A binder for this target, a phage-related protein from Unaquatrovirus, faces a mixed chemical problem. The largely helical surface sets greasy side chains among acidic and basic ones, so a partner must cover the former without stranding the charges of the latter.

Target sequence: MSLKVIIKSRRTGLYVKDDSGKMTSDQNEAIVFSSEVYARIFLNTHDFIPSEYSFAIGSSEYLPNVKNVTKEDDVNHPKHYNSYSFEVIDVIDEVVPNYPASYSGHIQNAIKYIFRAPFKGTLKEDLKKAVWYLDHAIKIIDKDN

Starting binder, a 63-residue minibinder with two helices: MSEKKRKILDEAKDLLEELHRKDKEGYAKAVSPDATLASFEAWRAARTVYFEKLEEVSNALKQ

Predicted complex (target, then binder):
């Protein structure tokens, strides 16, 4: 049996409330879909960018109205640190297998630091780490040539 | 939702759910400790098929 699904913003951690883009901190107010397929169709057929959203297990009939679990007044100060519309692991999973195993781990780490850099308050340090991993990948390439 | 759009969704539903299942299974294998380049490529193919069909159905629903 497919689990019921609600749609969550990756940027804010808030839930999609209606088809106009209103958001809510209350899971019980979120639109509920009978499966992830229907939730994805909803995103595709409305003015949403689907990669900016994720899916959570939910049912409006059985979810309690839990006060203050996530306050709507915290919308402008999200606790969620992944600000991308996608998971960085999905980028890694698409890119890294195209590299030889001898240095693909360095590519993976470089991607992680590049994507973290804007949002962690350590921009220069994270970029330097990415450079370190790319440099070491290149050293392996040079050694094998 | 119009009767035409409901028919489109009803005809595609079982296939979309099967493609979704294959995408999830492929992802689980692709991130496992036993993952290989072949398992990553198999997952990418399954995801491509799923998202292409999802887009096709979604576009038909938008008219």
């Amino acid at each position: 049996m497919s689990l019921k699904v609600i749609i969550k913003s990756r940027r804010t951690g808030l839930y999609v409330k209606d088809d106009s883009g209103k958001m809510t901190s209350d899971q019980n107010e979120a639109i509920v879909f009978s499966s992830e397929v229907y939730a994805r169709i909803f995103l595709n057929t409305h003015d949403f960018i689907p990669s900016e959203y994720s899916f959570a297990i939910g049912s409006s009939e059985y979810l309690p109205n839990v006060k203050n679990v996530t306050k709507e007044d915290d919308v402008n100060h999200p606790k969620h640190y992944n600000s991308y519309s996608f998971e960085v692991i999905d980028v890694i999973d698409e890119v890294v297998p195209n590299y030889p195993a001898s240095y693909s781990g360095h590519i993976q780490n470089a991607i992680k630091y590049i994507f973290r850099a804007p949002f962690k308050g350590t921009l220069k340090e994270d970029l330097k780490k990415a450079v370190w991993y790319l440099d070491h990948a290149i050293k392996i390439i040079d050694k094998d040539n | 939702m119009s009767e035409k759009k409901r028919k489109i969704l009803d005809e595609a539903k079982d296939l979309l759910e099967e493609l979704h299942r294959k995408d999830k299974e492929g992802y689980a294998k692709a991130v496992s400790p036993d993952a290989t380049l072949a398992s990553f490529e198999a997952w990418r193919a399954a995801r491509t098929v799923y998202f292409e069909k999802l887009e096709e159905v979604s576009n038909a629903l938008k008219q």

All structures and effects on binding here are computed from a modelled interface, not measured. Each round edits the binder, beginning from the running best, which at first is the starting design.

Round 1. How would you classify the predicted effect on affinity of lysine 24 to methionine, tyrosine 27 to aspartate, leucine 37 to isoleucine and leucine 54 to phenylalanine?

Result: Strongly reducing, by prediction. The variant cannot be placed reliably. Losing Lys24's salt bridge to target Glu36 may contribute, as may crowding target Arg40 and Ile41 with a ring at position 54.

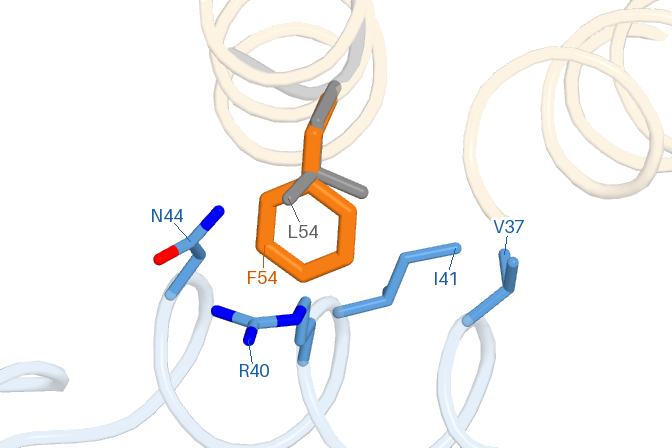
Leucine 54 to phenylalanine, overlaid near target Arg40 and Ile41, with the old side chain gray, the new orange and the target blue. These views use one predicted model apiece and draw its polar contacts as dashes; the text follows the consensus of the predictions, so the two can differ.

Round 2. Do glutamate 17 to methionine and lysine 62 to serine bring a predicted gain in affinity?

Result: No, predicted affinity falls, and the pose is uncertain. Methionine cannot replicate Glu17's hydrogen bond to target Ser35, and serine may be too short to replace Lys62 against target Thr45.

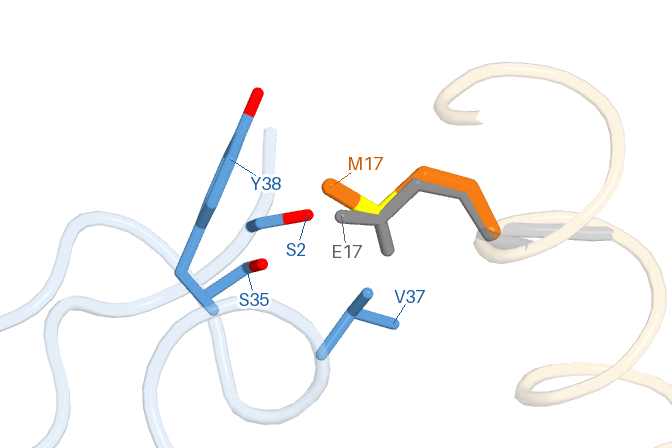
Glutamate 17 to methionine, overlaid near target Ser35, Val37 and Tyr38.

Round 3. Are lysine 13 to histidine, glutamate 17 to methionine, leucine 37 to serine and serine 58 to threonine expected to enhance or reduce affinity?

Result: Expected to reduce it. Lys13 originally rests against target Tyr38, and Ser58 hydrogen-bonds to target Asn44. Without a dependable pose, the fate of these contacts is unknown.

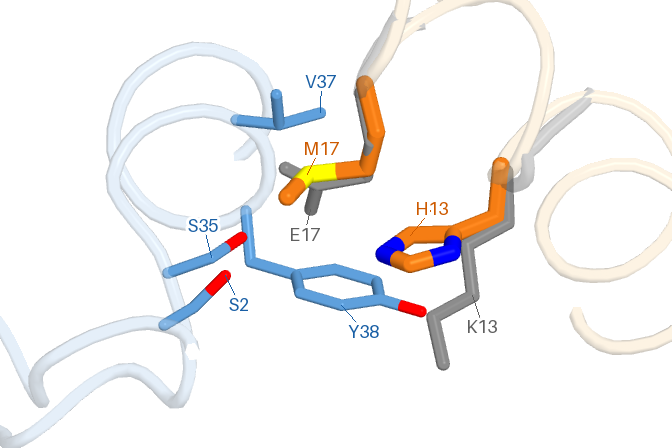
Glutamate 17 to methionine and lysine 13 to histidine, overlaid near target Ser35, Val37 and Tyr38.

Round 4. Should leucine 16 to aspartate with arginine 44 to isoleucine bind worse than the running best?

Result: Yes, far worse in the prediction, with no settled placement. Leu16 covers target Val37, where burying a carboxylate is probably costly. Arg44 only grazes target Asp93 beforehand.

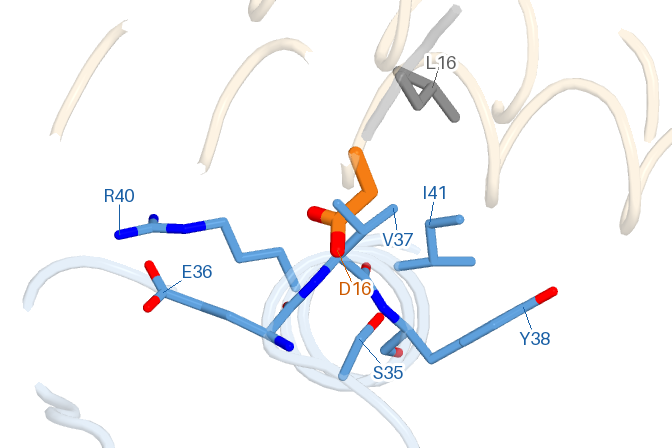
Leucine 16 to aspartate, overlaid near target Glu36, Val37 and Ile41.

Round 5. Classify lysine 24 to isoleucine with phenylalanine 40 to tyrosine: predicted to be enhancing, reducing or neutral?

Result: About neutral in the model, so neither is kept. The pose shifts, and neither new residue holds a steady contact. Removing Lys24 sacrifices the salt bridge to target Glu36 but also relieves repulsion from target Arg40, which may compensate.

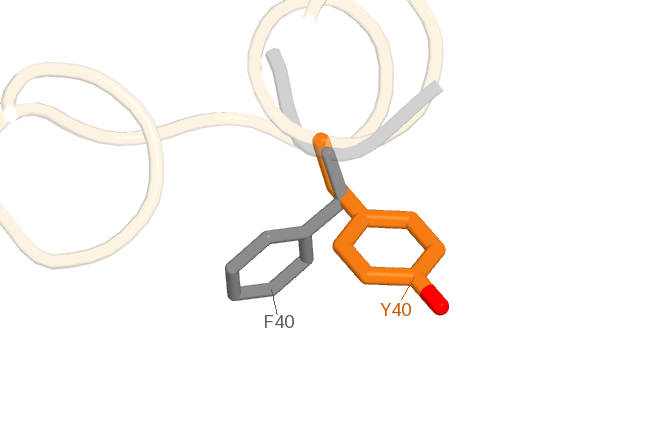
Phenylalanine 40 to tyrosine, with the old binder overlaid on the new pose.

Round 6. Is glutamate 17 to valine with arginine 44 to histidine a predicted gain?

Result: No, computed affinity drops sharply and the docking is unreliable. Valine cannot hydrogen-bond to target Ser35 and suits helices poorly, while histidine offers less reach and charge toward target Asp93.

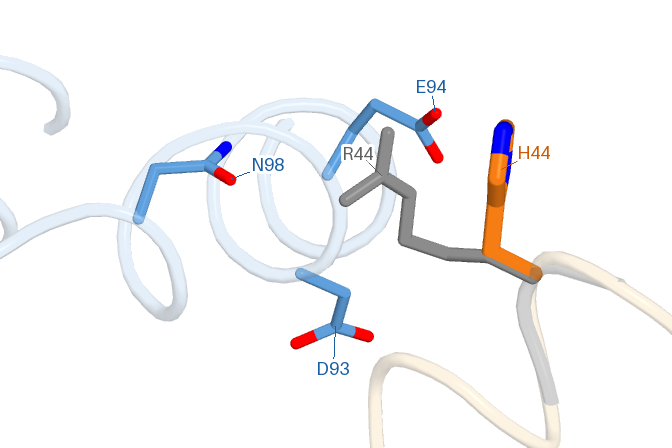
Arginine 44 to histidine, overlaid near target Asp93 and Glu94.

Round 7. Which way is affinity expected to move with leucine 37 to asparagine, phenylalanine 51 to valine, leucine 54 to isoleucine and lysine 62 to asparagine?

Result: Expected to fall steeply, with no trustworthy pose. Phe51 and Leu54 both lie against target Arg40. Their beta-branched replacements may cover it less well and weaken the second helix.

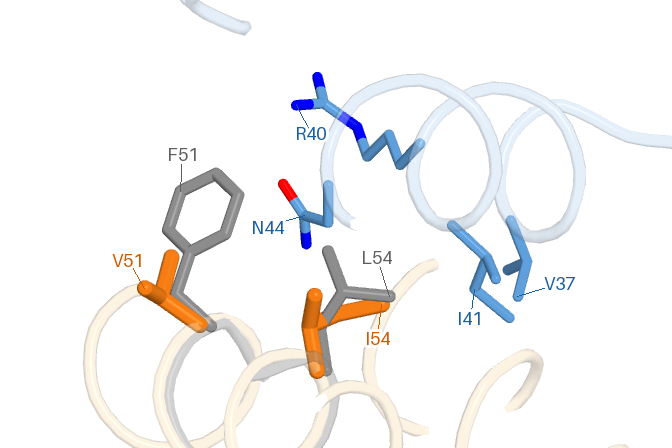
Leucine 54 to isoleucine and phenylalanine 51 to valine, overlaid near target Arg40 and Ile41.

Round 8. Should leucine 16 to isoleucine with histidine 20 to phenylalanine bind worse than the running best?

Result: Yes, it is modelled as much worse, and its position is unresolved. Both original residues meet target Val37, and His20 also touches target Glu36. Shape and polarity may matter here beyond greasiness.

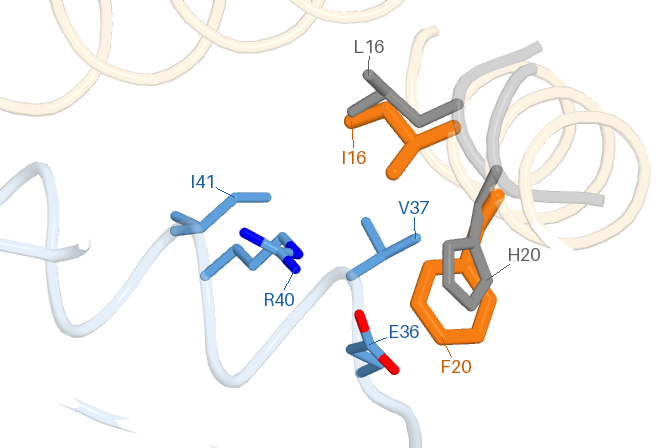
Histidine 20 to phenylalanine and leucine 16 to isoleucine, overlaid near target Glu36 and Val37.

Round 9. Classify the predicted effect of leucine 9 to isoleucine, valine 31 to arginine, tryptophan 43 to tyrosine and arginine 44 to threonine.

Result: Predicted to reduce affinity. Of the original four, only Leu9 has a firm contact, with target Tyr38. The variant's pose is too doubtful to reveal a cause.

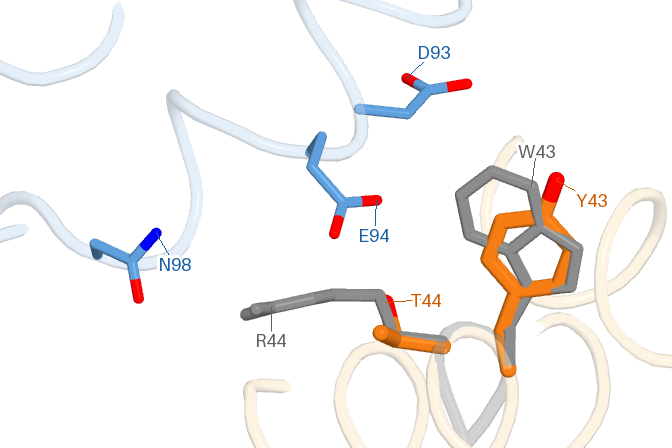
Arginine 44 to threonine and tryptophan 43 to tyrosine, overlaid near target Asp93 and Glu94.

Round 10. Do valine 31 to methionine and alanine 35 to serine bring a predicted gain?

Result: Yes, predicted affinity improves, and this becomes the running best. Neither position, at the first helix's end and in the loop, steadily touches the target before or after. The pose shifts and Leu9 leaves target Tyr38, so contacts do not explain the gain.

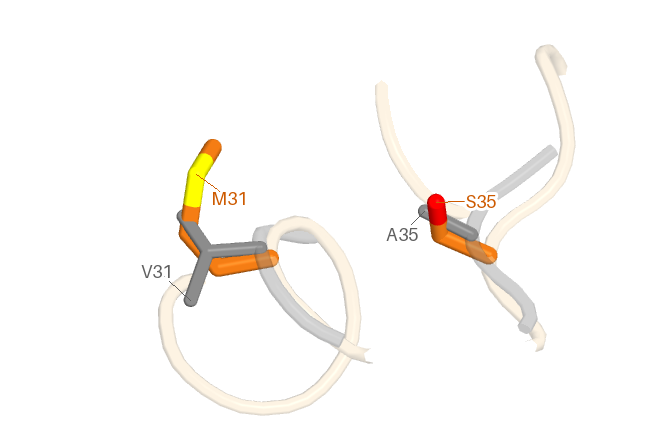
Valine 31 to methionine and alanine 35 to serine, with the old binder overlaid on the new pose.

Round 11. Are lysine 13 to histidine, alanine 30 to tryptophan, proline 33 to aspartate and leucine 37 to asparagine expected to enhance or reduce affinity?

Result: Expected to enhance it, and all four carry forward. The pose moves again, and His13 adds a hydrogen bond to target Tyr38. Where alanine made no steady contact, Trp30 lies against target Val88, Ile92 and Lys112. Trp30 and Asp33 both form backbone hydrogen bonds with that lysine, while Asn37 brushes target Gln108. Covering a second hydrophobic patch plausibly helps, though no edit is isolated.

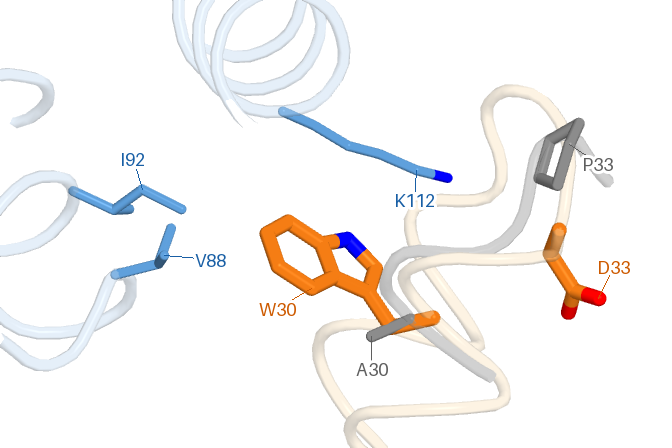
Alanine 30 to tryptophan and proline 33 to aspartate, overlaid near target Val88, Ile92 and Lys112.

Round 12. Should glutamate 17 to tyrosine with tryptophan 30 to phenylalanine bind worse than the running best?

Result: Yes, worse by prediction. Phe30 keeps tryptophan's partners, though with a smaller ring. Tyr17 loses the hydrogen bond to target Ser35 and only skims target Val37, and binder Arg47 loses a salt bridge to target Glu87. New contacts around the loop apparently do not compensate.

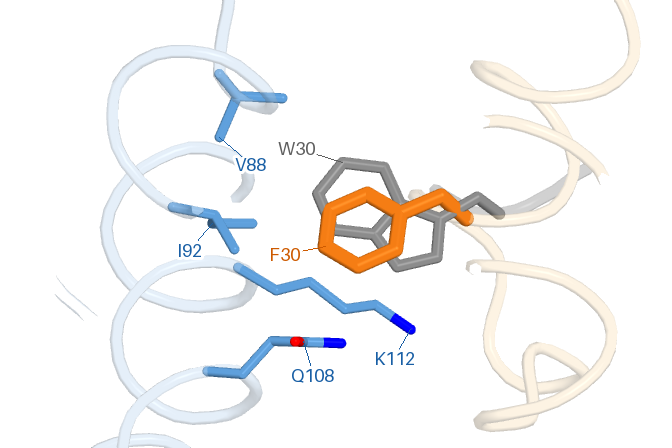
Tryptophan 30 to phenylalanine, beside target Val88, Ile92 and Lys112.

Round 13. Classify serine 32 to alanine with tyrosine 50 to histidine by its predicted effect on affinity.

Result: Strongly reducing, as computed. Ala32 gains a backbone hydrogen bond with target Arg116, but His50 gives up tyrosine's contacts with target Val37 and Arg40. The smaller, more polar ring is the likelier cause.

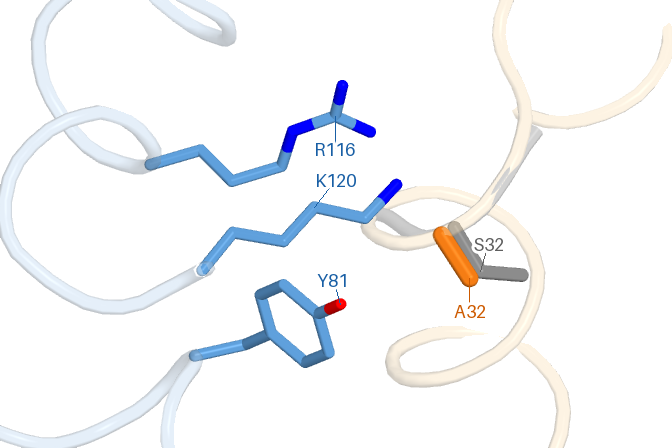
Serine 32 to alanine, beside target Tyr81, Arg116 and Lys120.

Round 14. Is glutamate 17 to lysine with leucine 61 to alanine a predicted gain?

Result: No, a large loss is predicted. Lys17 drops the bond to target Ser35 and scarcely reaches target Val37, while Ala61 loses leucine's hold on target Thr45. Binder His13 also loses its hydrogen bond to target Tyr38, suggesting a wider loosening despite some new contacts.

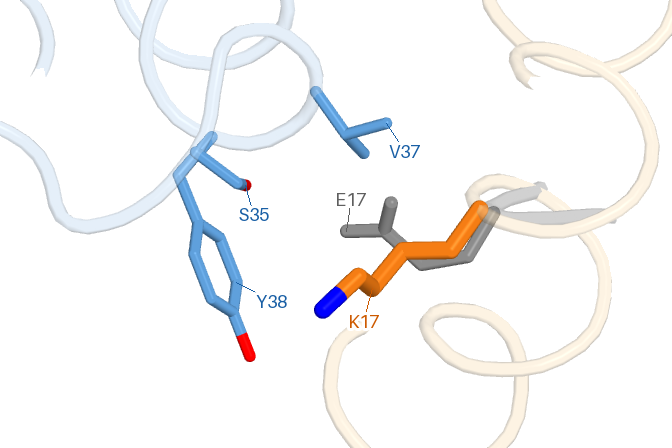
Glutamate 17 to lysine, beside target Ser35, Val37 and Tyr38.

Round 15. Are glutamate 17 to histidine, leucine 54 to isoleucine, serine 58 to glutamine and leucine 61 to histidine expected to enhance or reduce affinity?

Result: Expected to reduce it greatly, leaving no credible pose. Three edits alter the second helix where it meets target Arg40, Ile41, Asn44 and Thr45, and may spoil that fit.

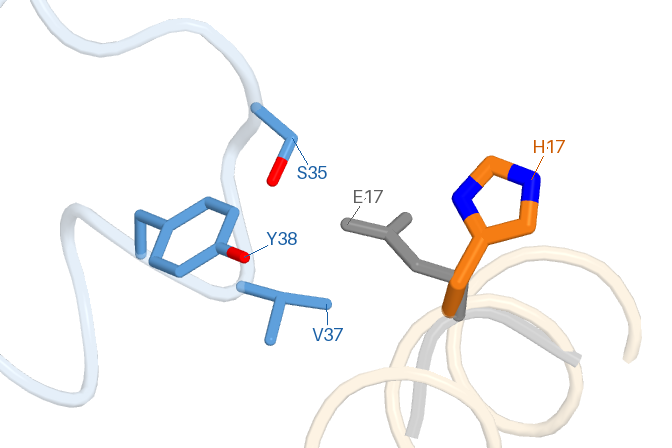
Glutamate 17 to histidine, overlaid near target Ser35, Val37 and Tyr38.

Round 16. Should glutamate 17 to methionine with tryptophan 43 to leucine bind worse than the running best?

Result: No, it is predicted to bind better, and both edits stay. Met17 trades a hydrogen bond for flexible, nonpolar contact across target Ser35, Val37 and Tyr38. Leu43 retains tryptophan's contact with target Ile89, and binder Lys24 gains a salt bridge to target Glu87. Met17 also appears in the losing variants of rounds 2 and 3, so any benefit probably depends on the surrounding sequence.

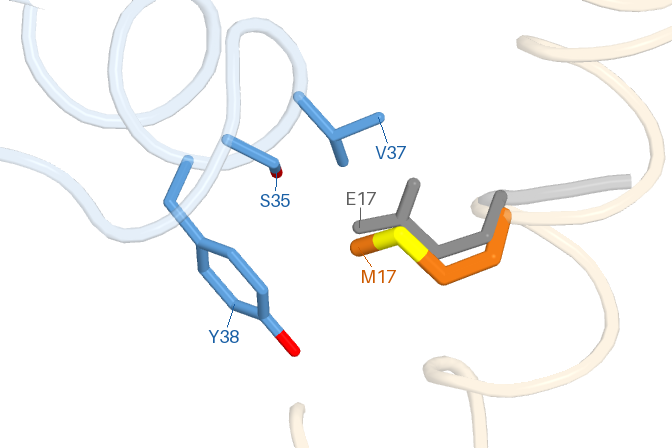
Glutamate 17 to methionine, beside target Ser35, Val37 and Tyr38.

Round 17. Classify tyrosine 27 to histidine with arginine 44 to leucine: predicted to be enhancing, reducing or neutral?

Result: Reducing, in the prediction. His27 preserves tyrosine's contacts and adds a hydrogen bond to target Ile89's backbone. Leu44 forfeits the salt bridge that Arg44 by now makes with target Asp93, which is the more likely cost.

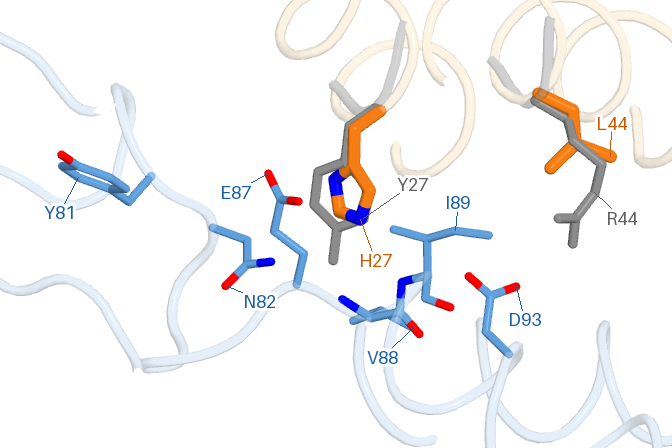
Tyrosine 27 to histidine and arginine 44 to leucine, beside target Glu87, Ile89 and Asp93.

The overall best combines the edits of rounds 10, 11 and 16. It has a confidently modelled interface and is predicted to bind far better than the start.

Final binder: MSEKKRKILDEAHDLLMELHRKDKEGYAKWMSDDSTNASFEALRAARTVYFEKLEEVSNALKQ

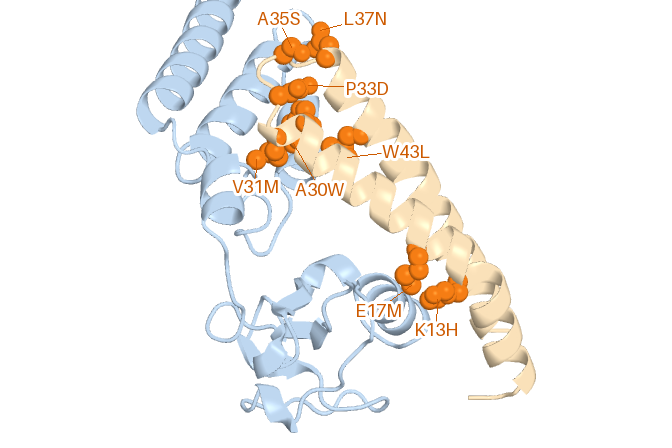
The final complex, with the target pale blue, the binder pale orange and side chains that differ from the start as orange spheres.

The predictions favor covering two hydrophobic patches. Around target Val37, Tyr38 and Ile41, they favor leucines at binder positions 16 and 54, histidines at 13 and 20, an aromatic Tyr50 and, in this setting, a flexible Met17. Binder Phe51, Ser58 and Leu61 extend the contact along target Arg40, Asn44 and Thr45. Around target Val88, Ile89 and Ile92, they favor a large ring at binder position 30, supported by Tyr27, Met31 and Leu43.

At the edges, the favored design matches charges: binder Arg44 and Arg47 meet target Asp93, Glu87 and Asp90, while binder Asp34 meets target Arg116 and Lys129. Although these edits are only tried in combination, the predictions argue against charge or beta-branching at binder position 16, reshaping Leu54, shrinking Tyr50, Phe51 or Leu61, and replacing Arg44.